# Nanobody design against a Deinococcus GCN5-related N-acetyltransferase

Target, a GCN5-related N-acetyltransferase from Deinococcus: MKTKTAHLGDAQALYAVYRDSPDYFQMLGTEIPTAAEVELELGLALMDRRRHVELIEHGGQVVGVLDWKEAYPEPQDVTVNLLLLTPPQRGSGLGSRVMWDLESRLPTSTARLMASVLGENPAGARFWERLGYRFAVDARPVMTWYAKPLGTNGTSGPESGAPHGSAGERPVGVSPQALPLRVS

Starting nanobody, numbered sequentially: DVQLVESGGGLVQPGGSLRLSCAASGFFFFFPTVGWFRQAPGKEREFIGAILRFGSKPFYAVSVKGRFTISRDNSKNTLYLQMNSLRPEDTAVYYCAATDIPGALEPRFMDYWGQGTLVTVSS

Predicted structure:
């Protein structure tokens, strides 16, 4: 497994991840974006030096996306906007490995990771909780935010125990995307 | 780089209407999440409504649904807030805000804010 930074030339690969993930967009209550919309959104994301869109590669193929933003919402925070794997890759522990890799790359000044859980998504919540995230912000009905403080004298190291093997929770694409705020 | 400028605020009588504009500057002038917020004196900023992604329908806070309408003109890189049936409790400074994170609608997650435009609803 590795990640690579997406460039505009990668818009079709990113679109393929979205096209292959209809369950994620059904959960959002939206249509899958068109290839043109994906290209436009990727272009806008790449204009923000803090925003990172990475393609997840496994076995020489693009199987997912990791979309994260540094120094957001506060200067010492990192926020994961989306961790999405195509269905064949789910339940394999790949999502946990992607997150451990991201954590290993963060500057020692990073104090907190944040991730969103969209709507009613207990599987997404359990995934983040297994990685040490705790419920932090209630912004329902659209999403809830989970937060993981990072270590006192540096970043958390890679997983210090044996790998979990293939039985771990896999990420479901959890992101604050395209759902309305509460309108009661 | 990116600047948001609100205009169109003013004094209006209850039951009246007002249209606010938010002009964006910069090379990429269309954000995945753009919206309107307001802050009455002594209160926290309150979400009004937003457009969550390119081409999405806007959605609204309960307090303004049916009275306020958000629209955008992509050719002018401008977001509008049409406010109808205004009430004294709508008196506030109105802000537009934007982020390149789709669906991040809490004020703390917005990257760019305008300076605000005052709307006063009184007789």
């Amino acid at each position: 497994m590795k990640t690579k930074t997406a460039h505009l030339g990668d818009a079709q690969a990113l679109y393929a991840v979205y096209r292959d993930s209809p369950d994620y967009f059904q959960m959002l209550g939206t249509e899958i974006p068109t290839a043109a919309e994906v290209e436009l959104e990727l272009g806008l994301a790449l204009m923000d030096r803090r925003r990172h869109v990475e393609l997840i590669e496994h076995g020489g193929q693009v199987v997912g996306v990791l979309d994260w933003k540094e120094a957001y919402p506060e200067p010492q925070d990192v926020t994961v906007n989306l961790l999405l794997l195509t269905p064949p890759q789910r339940g394999s522990g790949l999502g946990s490995r992607v997150m451990w890799d991201l954590e290993s790359r963060l500057p020692t000044s990073t104090a907190r990771l944040m991730a969103s859980v969209l709507g009613e998504n207990p599987a997404g919540a359990r995934f983040w909780e297994r990685l040490g995230y705790r419920f932090a912000v209630d912004a329902r009905p659209v999403m809830t935010w989970y937060a993981k403080p990072l270590g006192t004298n540096g970043t958390s190291g890679p997983e210090s125990g044996a790998p979990h093997g293939s039985a771990g929770e896999r990420p479901v694409g959890v992101s604050p995307q395209a759902l309305p705020l509460r309108v009661s | 780089d990116v600047q948001l400028v609100e205009s169109g605020g003013g004094l209006v009588q209850p039951g009246g209407s007002l249209r606010l504009s938010c002009a964006a500057s910069g090379f990429f002038f269309f954000f995945p999440t753009v919206g309107w917020f307001r802050q009455a004196p002594g209160k926290e900023r309150e979400f009004i409504g937003a457009i969550l992604r390119f081409g999405s329908k806007p959605f609204y806070a309960v307090s303004v649904k049916g009275r306020f309408t958000i629209s955008r003109d992509n050719s002018k890189n401008t977001l509008y807030l049409q406010m109808n049936s205004l009430r004294p409790e709508d008196t506030a400074v109105y802000y537009c805000a934007a982020t390149d994170i789709p669906g991040a609608l809490e004020p703390r997650f917005m990257d760019y804010w305008g300076q605000g435009t005052l709307v006063t609803v009184s007789s």

Every structure and outcome here comes from computational prediction, not from laboratory measurement.

## Variant 1

Q: What does Phe109→Gln in the binder's CDR3 do?

A: Predicted affinity decreases. Phe109 rests against target Tyr72, Pro73 and Trp145, with a backbone hydrogen bond to Tyr72. The variant cannot be placed reliably, suggesting that the ring helps anchor the starting design.

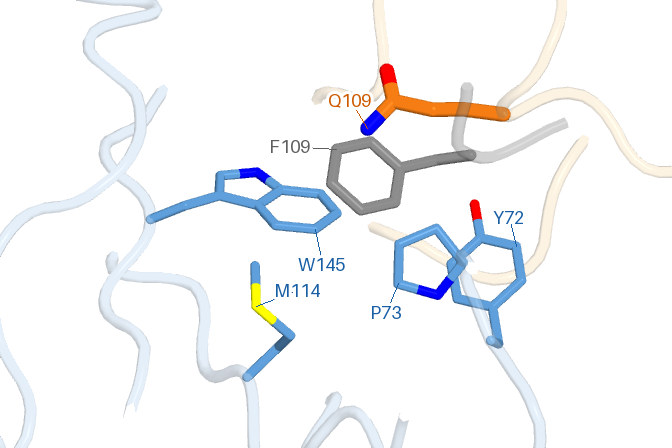
Phe109→Gln near target Tyr72, Pro73 and Trp145, with the old side chain gray, the new orange and target residues blue. These views use one predicted model apiece and draw its polar contacts as dashes; the description keeps to bonds found in a majority of the models.

## Variant 2

Q: How does Leu52→Ile/Phe54→Arg in CDR2 fare?

A: Computed binding goes up, and both changes enter the parent sequence. The binder shifts, and position 52 trades target Ala178 for Val142. Position 54 leaves target Leu40 to graze Thr30, Glu37 and Glu41. Arginine may suit those acids, but neither change can be credited alone.

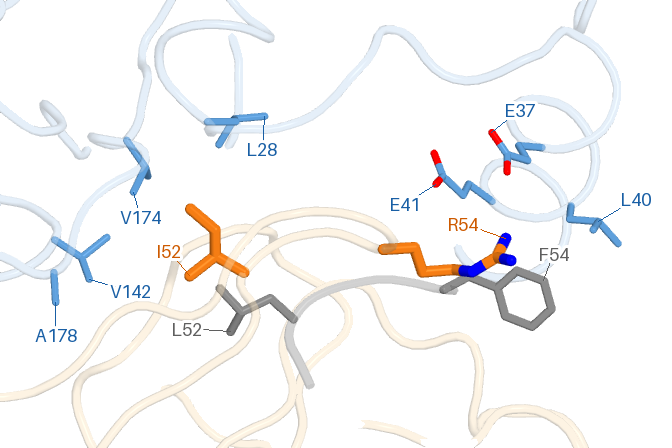
Leu52→Ile/Phe54→Arg with target Glu37, Leu40, Glu41, Val142 and Ala178.

## Variant 3

Q: What follows from Arg108→Pro in CDR3?

A: Predicted affinity is higher, so proline stays. Arg108 sits near target Arg112, while proline, in a shifted pose, brushes target Pro73 and Glu74. Relief of charge repulsion is a plausible cause, as is a stiffer loop.

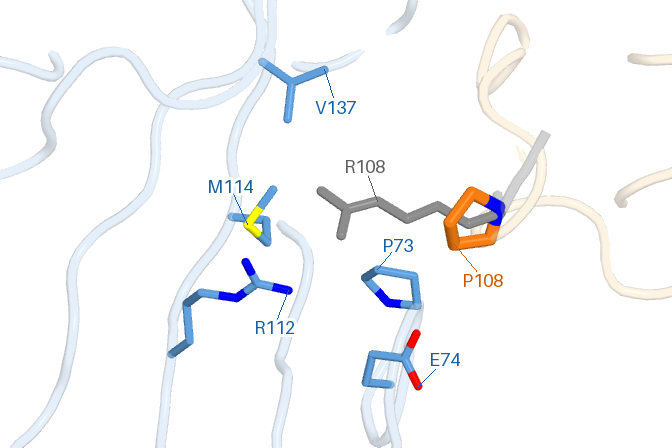
Arg108→Pro with target Pro73, Glu74 and Arg112.

## Variant 4

Q: What if Arg54→Phe restores the original CDR2 residue?

A: Predicted affinity is about the same, and arginine remains. Light contact with target Glu37 and Leu40 becomes packing against Leu40 and Glu41, while binder Phe59 leaves target Val142. A positive charge seems dispensable here.

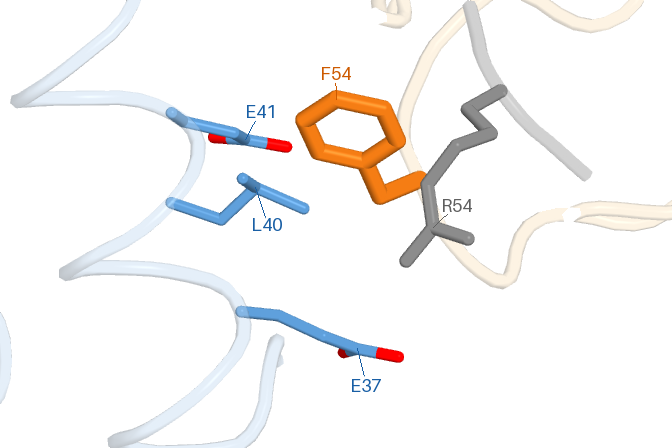
Arg54→Phe with target Glu37, Leu40 and Glu41.

## Variant 5

Q: How does the interface respond to Thr99→Ser in CDR3?

A: The modelled interaction gets much weaker. Threonine only skims target Lys69 and Tyr72, and serine just Tyr72. Yet the binder moves, and its Ile101 loses target Arg51 and Lys69. Threonine's methyl group may help hold the loop in shape.

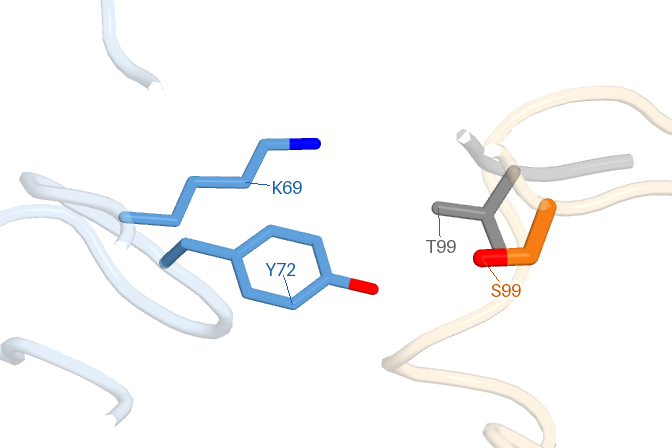
Thr99→Ser with target Lys69 and Tyr72.

## Variant 6

Q: What does Leu105→Met in CDR3 do?

A: Computed binding holds roughly steady, and the change is dropped. Leucine lies against target Val142, whereas the more flexible methionine finds no lasting partner. Leucine's contact apparently contributes little.

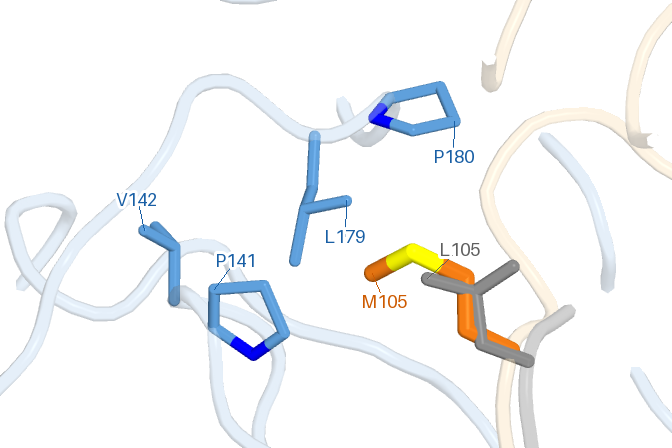
Leu105→Met with target Pro141 and Val142.

## Variant 7

Q: What happens with Ile52→Asn in CDR2?

A: Predicted affinity is essentially unchanged, so isoleucine stays. Ile52 has no consistent partner in the current parent sequence, while asparagine meets target Pro180. Binder Asp111 gains target Tyr72 as binder Phe59 loses target Val142, possibly an even trade.

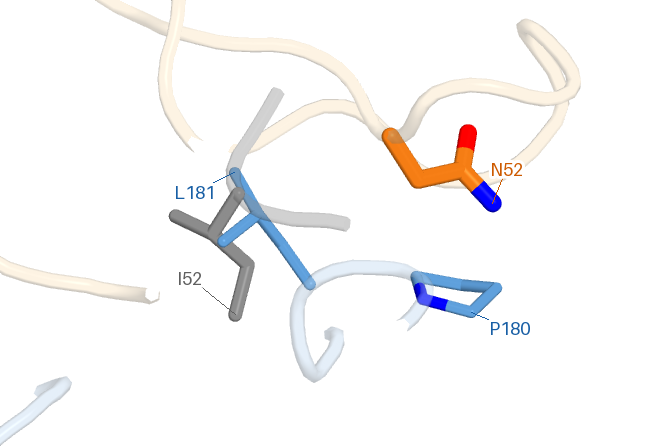
Ile52→Asn near target Pro180 and Leu181, with the old binder laid onto the new pose.

## Variant 8

Q: How does Ile52→Val/Phe109→Ser, spanning CDR2 and CDR3, fare?

A: Predicted affinity decreases sharply, and no dependable pose emerges. Ile52 has no stable contact to lose, whereas Phe109 lies against target Tyr72, Pro73 and Trp145. Losing the ring is the likelier cause, though it is not tested separately here.

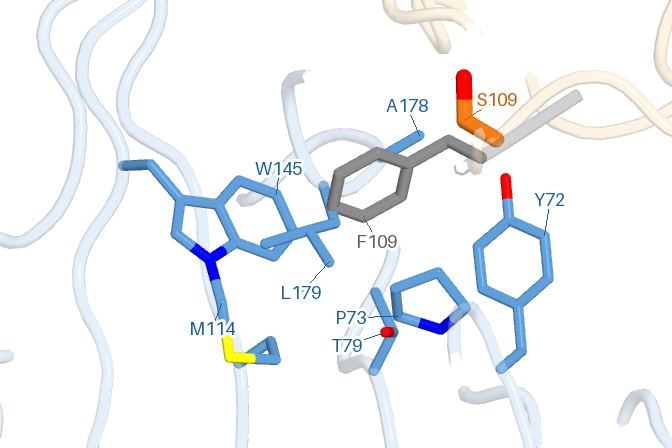
Phe109→Ser with target Tyr72, Pro73 and Trp145.

## Variant 9

Q: What comes of Pro58→Ser in CDR2?

A: The modelled interaction is about as strong as before, and proline remains. Neither residue steadily touches the target. A shift brings binder Arg53 against target Glu41, without evident benefit.

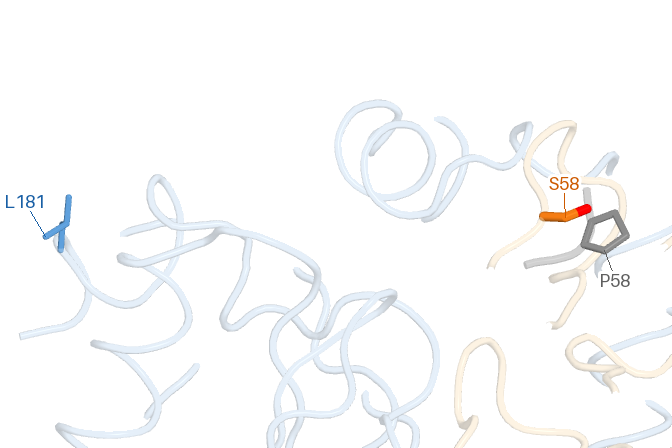
Pro58→Ser with target Leu181.

## Variant 10

Q: What is the effect of Pro102→Ile in CDR3?

A: Predicted affinity increases, and Ile102 joins the parent sequence. Proline only grazes target Arg51 and Gln177, while isoleucine makes a backbone hydrogen bond to target Asn81. Proline lacks a backbone NH, so replacing it may enable that bond. As the pose adjusts, binder Thr99 also hydrogen-bonds to target Tyr72, and binder Asp111 moves away from the like-charged target Asp48.

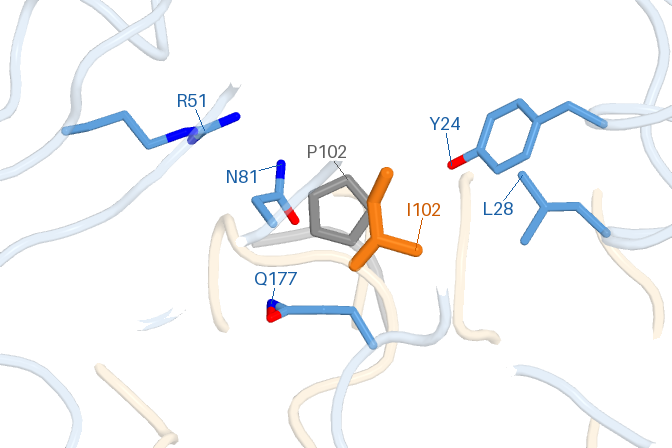
Pro102→Ile with target Arg51, Asn81 and Gln177.

## Variant 11

Q: Where does Leu105→Val in CDR3 lead?

A: The modelled interaction gets stronger, and valine is kept. Leu105 by now lacks a steady contact, but valine settles against target Val142. Binder framework residue Phe47 also reaches Val142, and binder Phe59 gains target Pro141, although binder Arg53 leaves target Thr30. The shorter side chain may let this hydrophobic patch fit more closely.

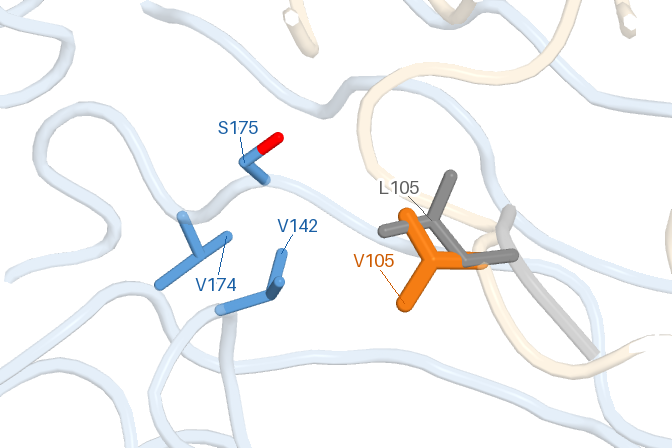
Leu105→Val with target Val142, Val174 and Ser175.

## Variant 12

Q: What does Phe109→Gln do in the present parent sequence?

A: Computed binding goes up, and glutamine is carried forward. It keeps the backbone hydrogen bond to target Tyr72 and the contact with Trp145, exchanging target Ala178, Leu179 and Pro180 for Pro73. Binder Arg53 regains target Thr30. The same change lowers predicted affinity in variant 1, so the intervening changes may have made CDR3 less reliant on the ring.

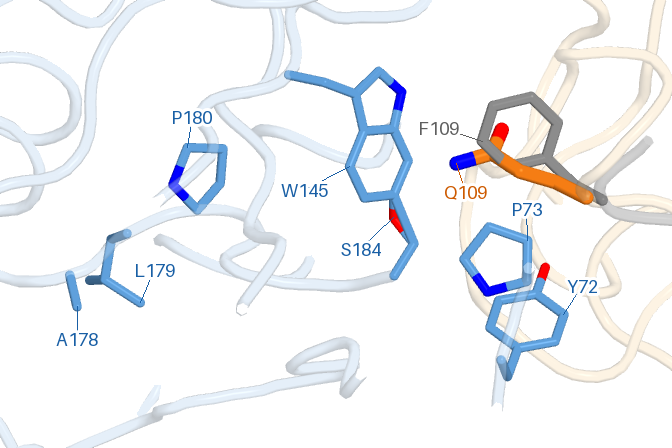
Phe109→Gln with target Tyr72, Pro73, Trp145 and Ala178 to Pro180.

## Variant 13

Q: How does Glu106→Leu in CDR3 turn out?

A: Predicted affinity hardly moves, and glutamate stays. Both side chains lean on target Val137 and Ala139, so glutamate's carbon stem may already supply the packing available there.

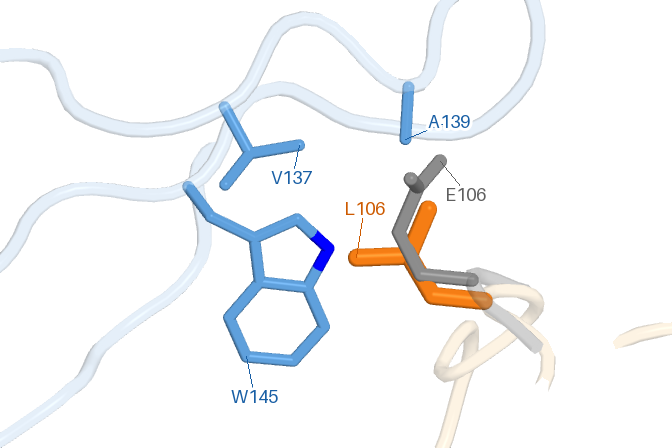
Glu106→Leu with target Val137, Ala139 and Trp145.

## Variant 14

Q: What happens with Ile101→His/Ala104→Val in CDR3?

A: Computed binding goes down steeply, and the binder's placement becomes uncertain. In the parent sequence, Ile101 nestles among target Lys69, Tyr72 and Asn81, and Ala104 meets target Trp145. A polar ring at the first site or extra bulk at the second could spoil the fit.

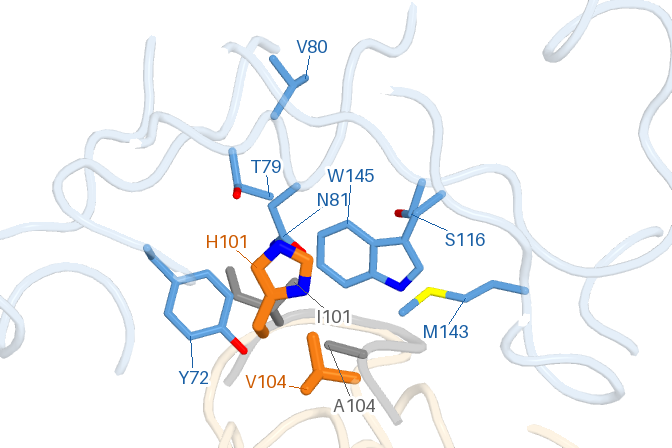
Ile101→His/Ala104→Val with target Tyr72, Asn81 and Trp145.

## Variant 15

Q: What results from Phe59→Leu/Gln109→Tyr, in CDR2 and CDR3?

A: Predicted affinity is lower. Leu59 retains target Val142 but loses Pro141, while Tyr109 keeps glutamine's partners, target Tyr72, Pro73 and Trp145. Reduced packing at 59, a bulky ring at 109, or both may be responsible.

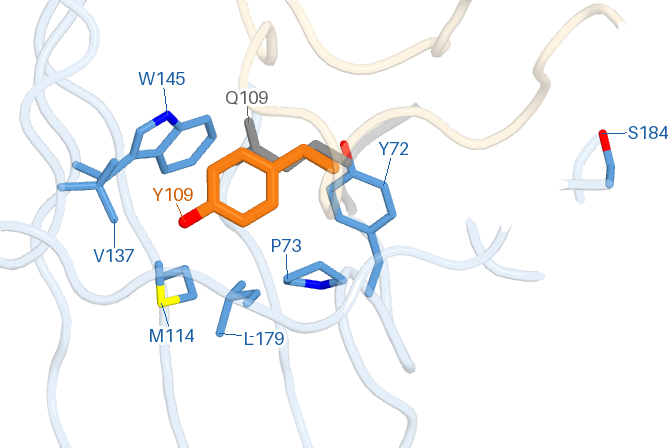
Gln109→Tyr with target Tyr72, Pro73 and Trp145.

## Variant 16

Q: How does Ile102→Asn/Gln109→Phe in CDR3 fare?

A: The modelled interaction gets weaker. Asn102 preserves the backbone hydrogen bond to target Asn81 but loses isoleucine's packing against target Leu181 and Val183. Phe109 keeps glutamine's contacts and adds packing on target Tyr72. Since it also undoes variant 12, the effect of Asn102 itself is unclear.

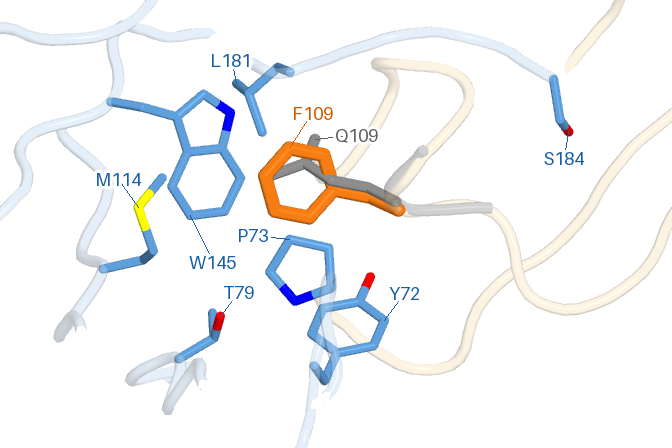
Gln109→Phe with target Tyr72, Pro73 and Trp145.

## What the predictions favor

The best design is variant 12, carrying Leu52→Ile/Phe54→Arg/Pro102→Ile/Leu105→Val/Arg108→Pro/Phe109→Gln. Its interface is confidently modelled, and its predicted affinity is far higher than the starting design's.

Its sequence: DVQLVESGGGLVQPGGSLRLSCAASGFFFFFPTVGWFRQAPGKEREFIGAIIRRGSKPFYAVSVKGRFTISRDNSKNTLYLQMNSLRPEDTAVYYCAATDIIGAVEPPQMDYWGQGTLVTVSS

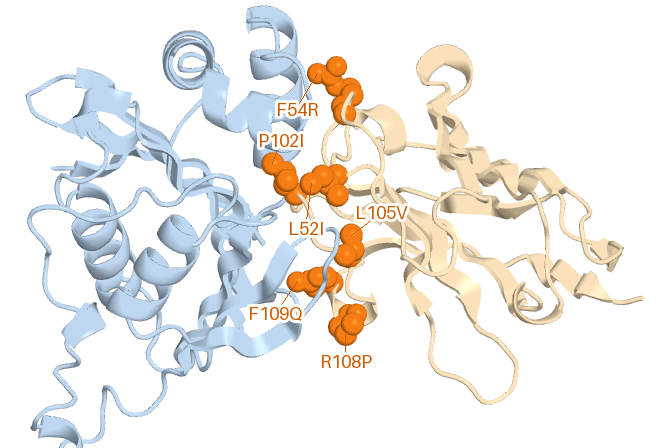
The final complex, with the target pale blue, the binder pale orange and side chains that differ from the start as orange spheres.

The predictions favor an interface centered on CDR3. Binder Asp100 forms salt bridges with target Arg51 and Lys69, and binder Asp111 with target Arg50 and Lys69. Branched side chains suit the loop: Thr99 and Ile101 by target Tyr72, Ile102 by target Asn81, and Val105 on target Val142. Binder Ala104 and Gln109 cover target Trp145.

Outside CDR3, binder Phe47, Ile52 and Phe59 gather around target Val142. CDR1's Phe27, Phe30 and Phe31, never varied, lie on the target helix around Leu44. Binder Arg53 and Arg54 pair with target Glu41 and Glu37, respectively. Binder positions 52, 54, 58 and 106 each tolerate the single change tried.

The predictions disfavor serine at binder position 99, proline at 102, arginine at 108, and histidine at 101 combined with valine at 104. At 109 the preference depends on context: phenylalanine in the starting design, and glutamine once the other changes are in place.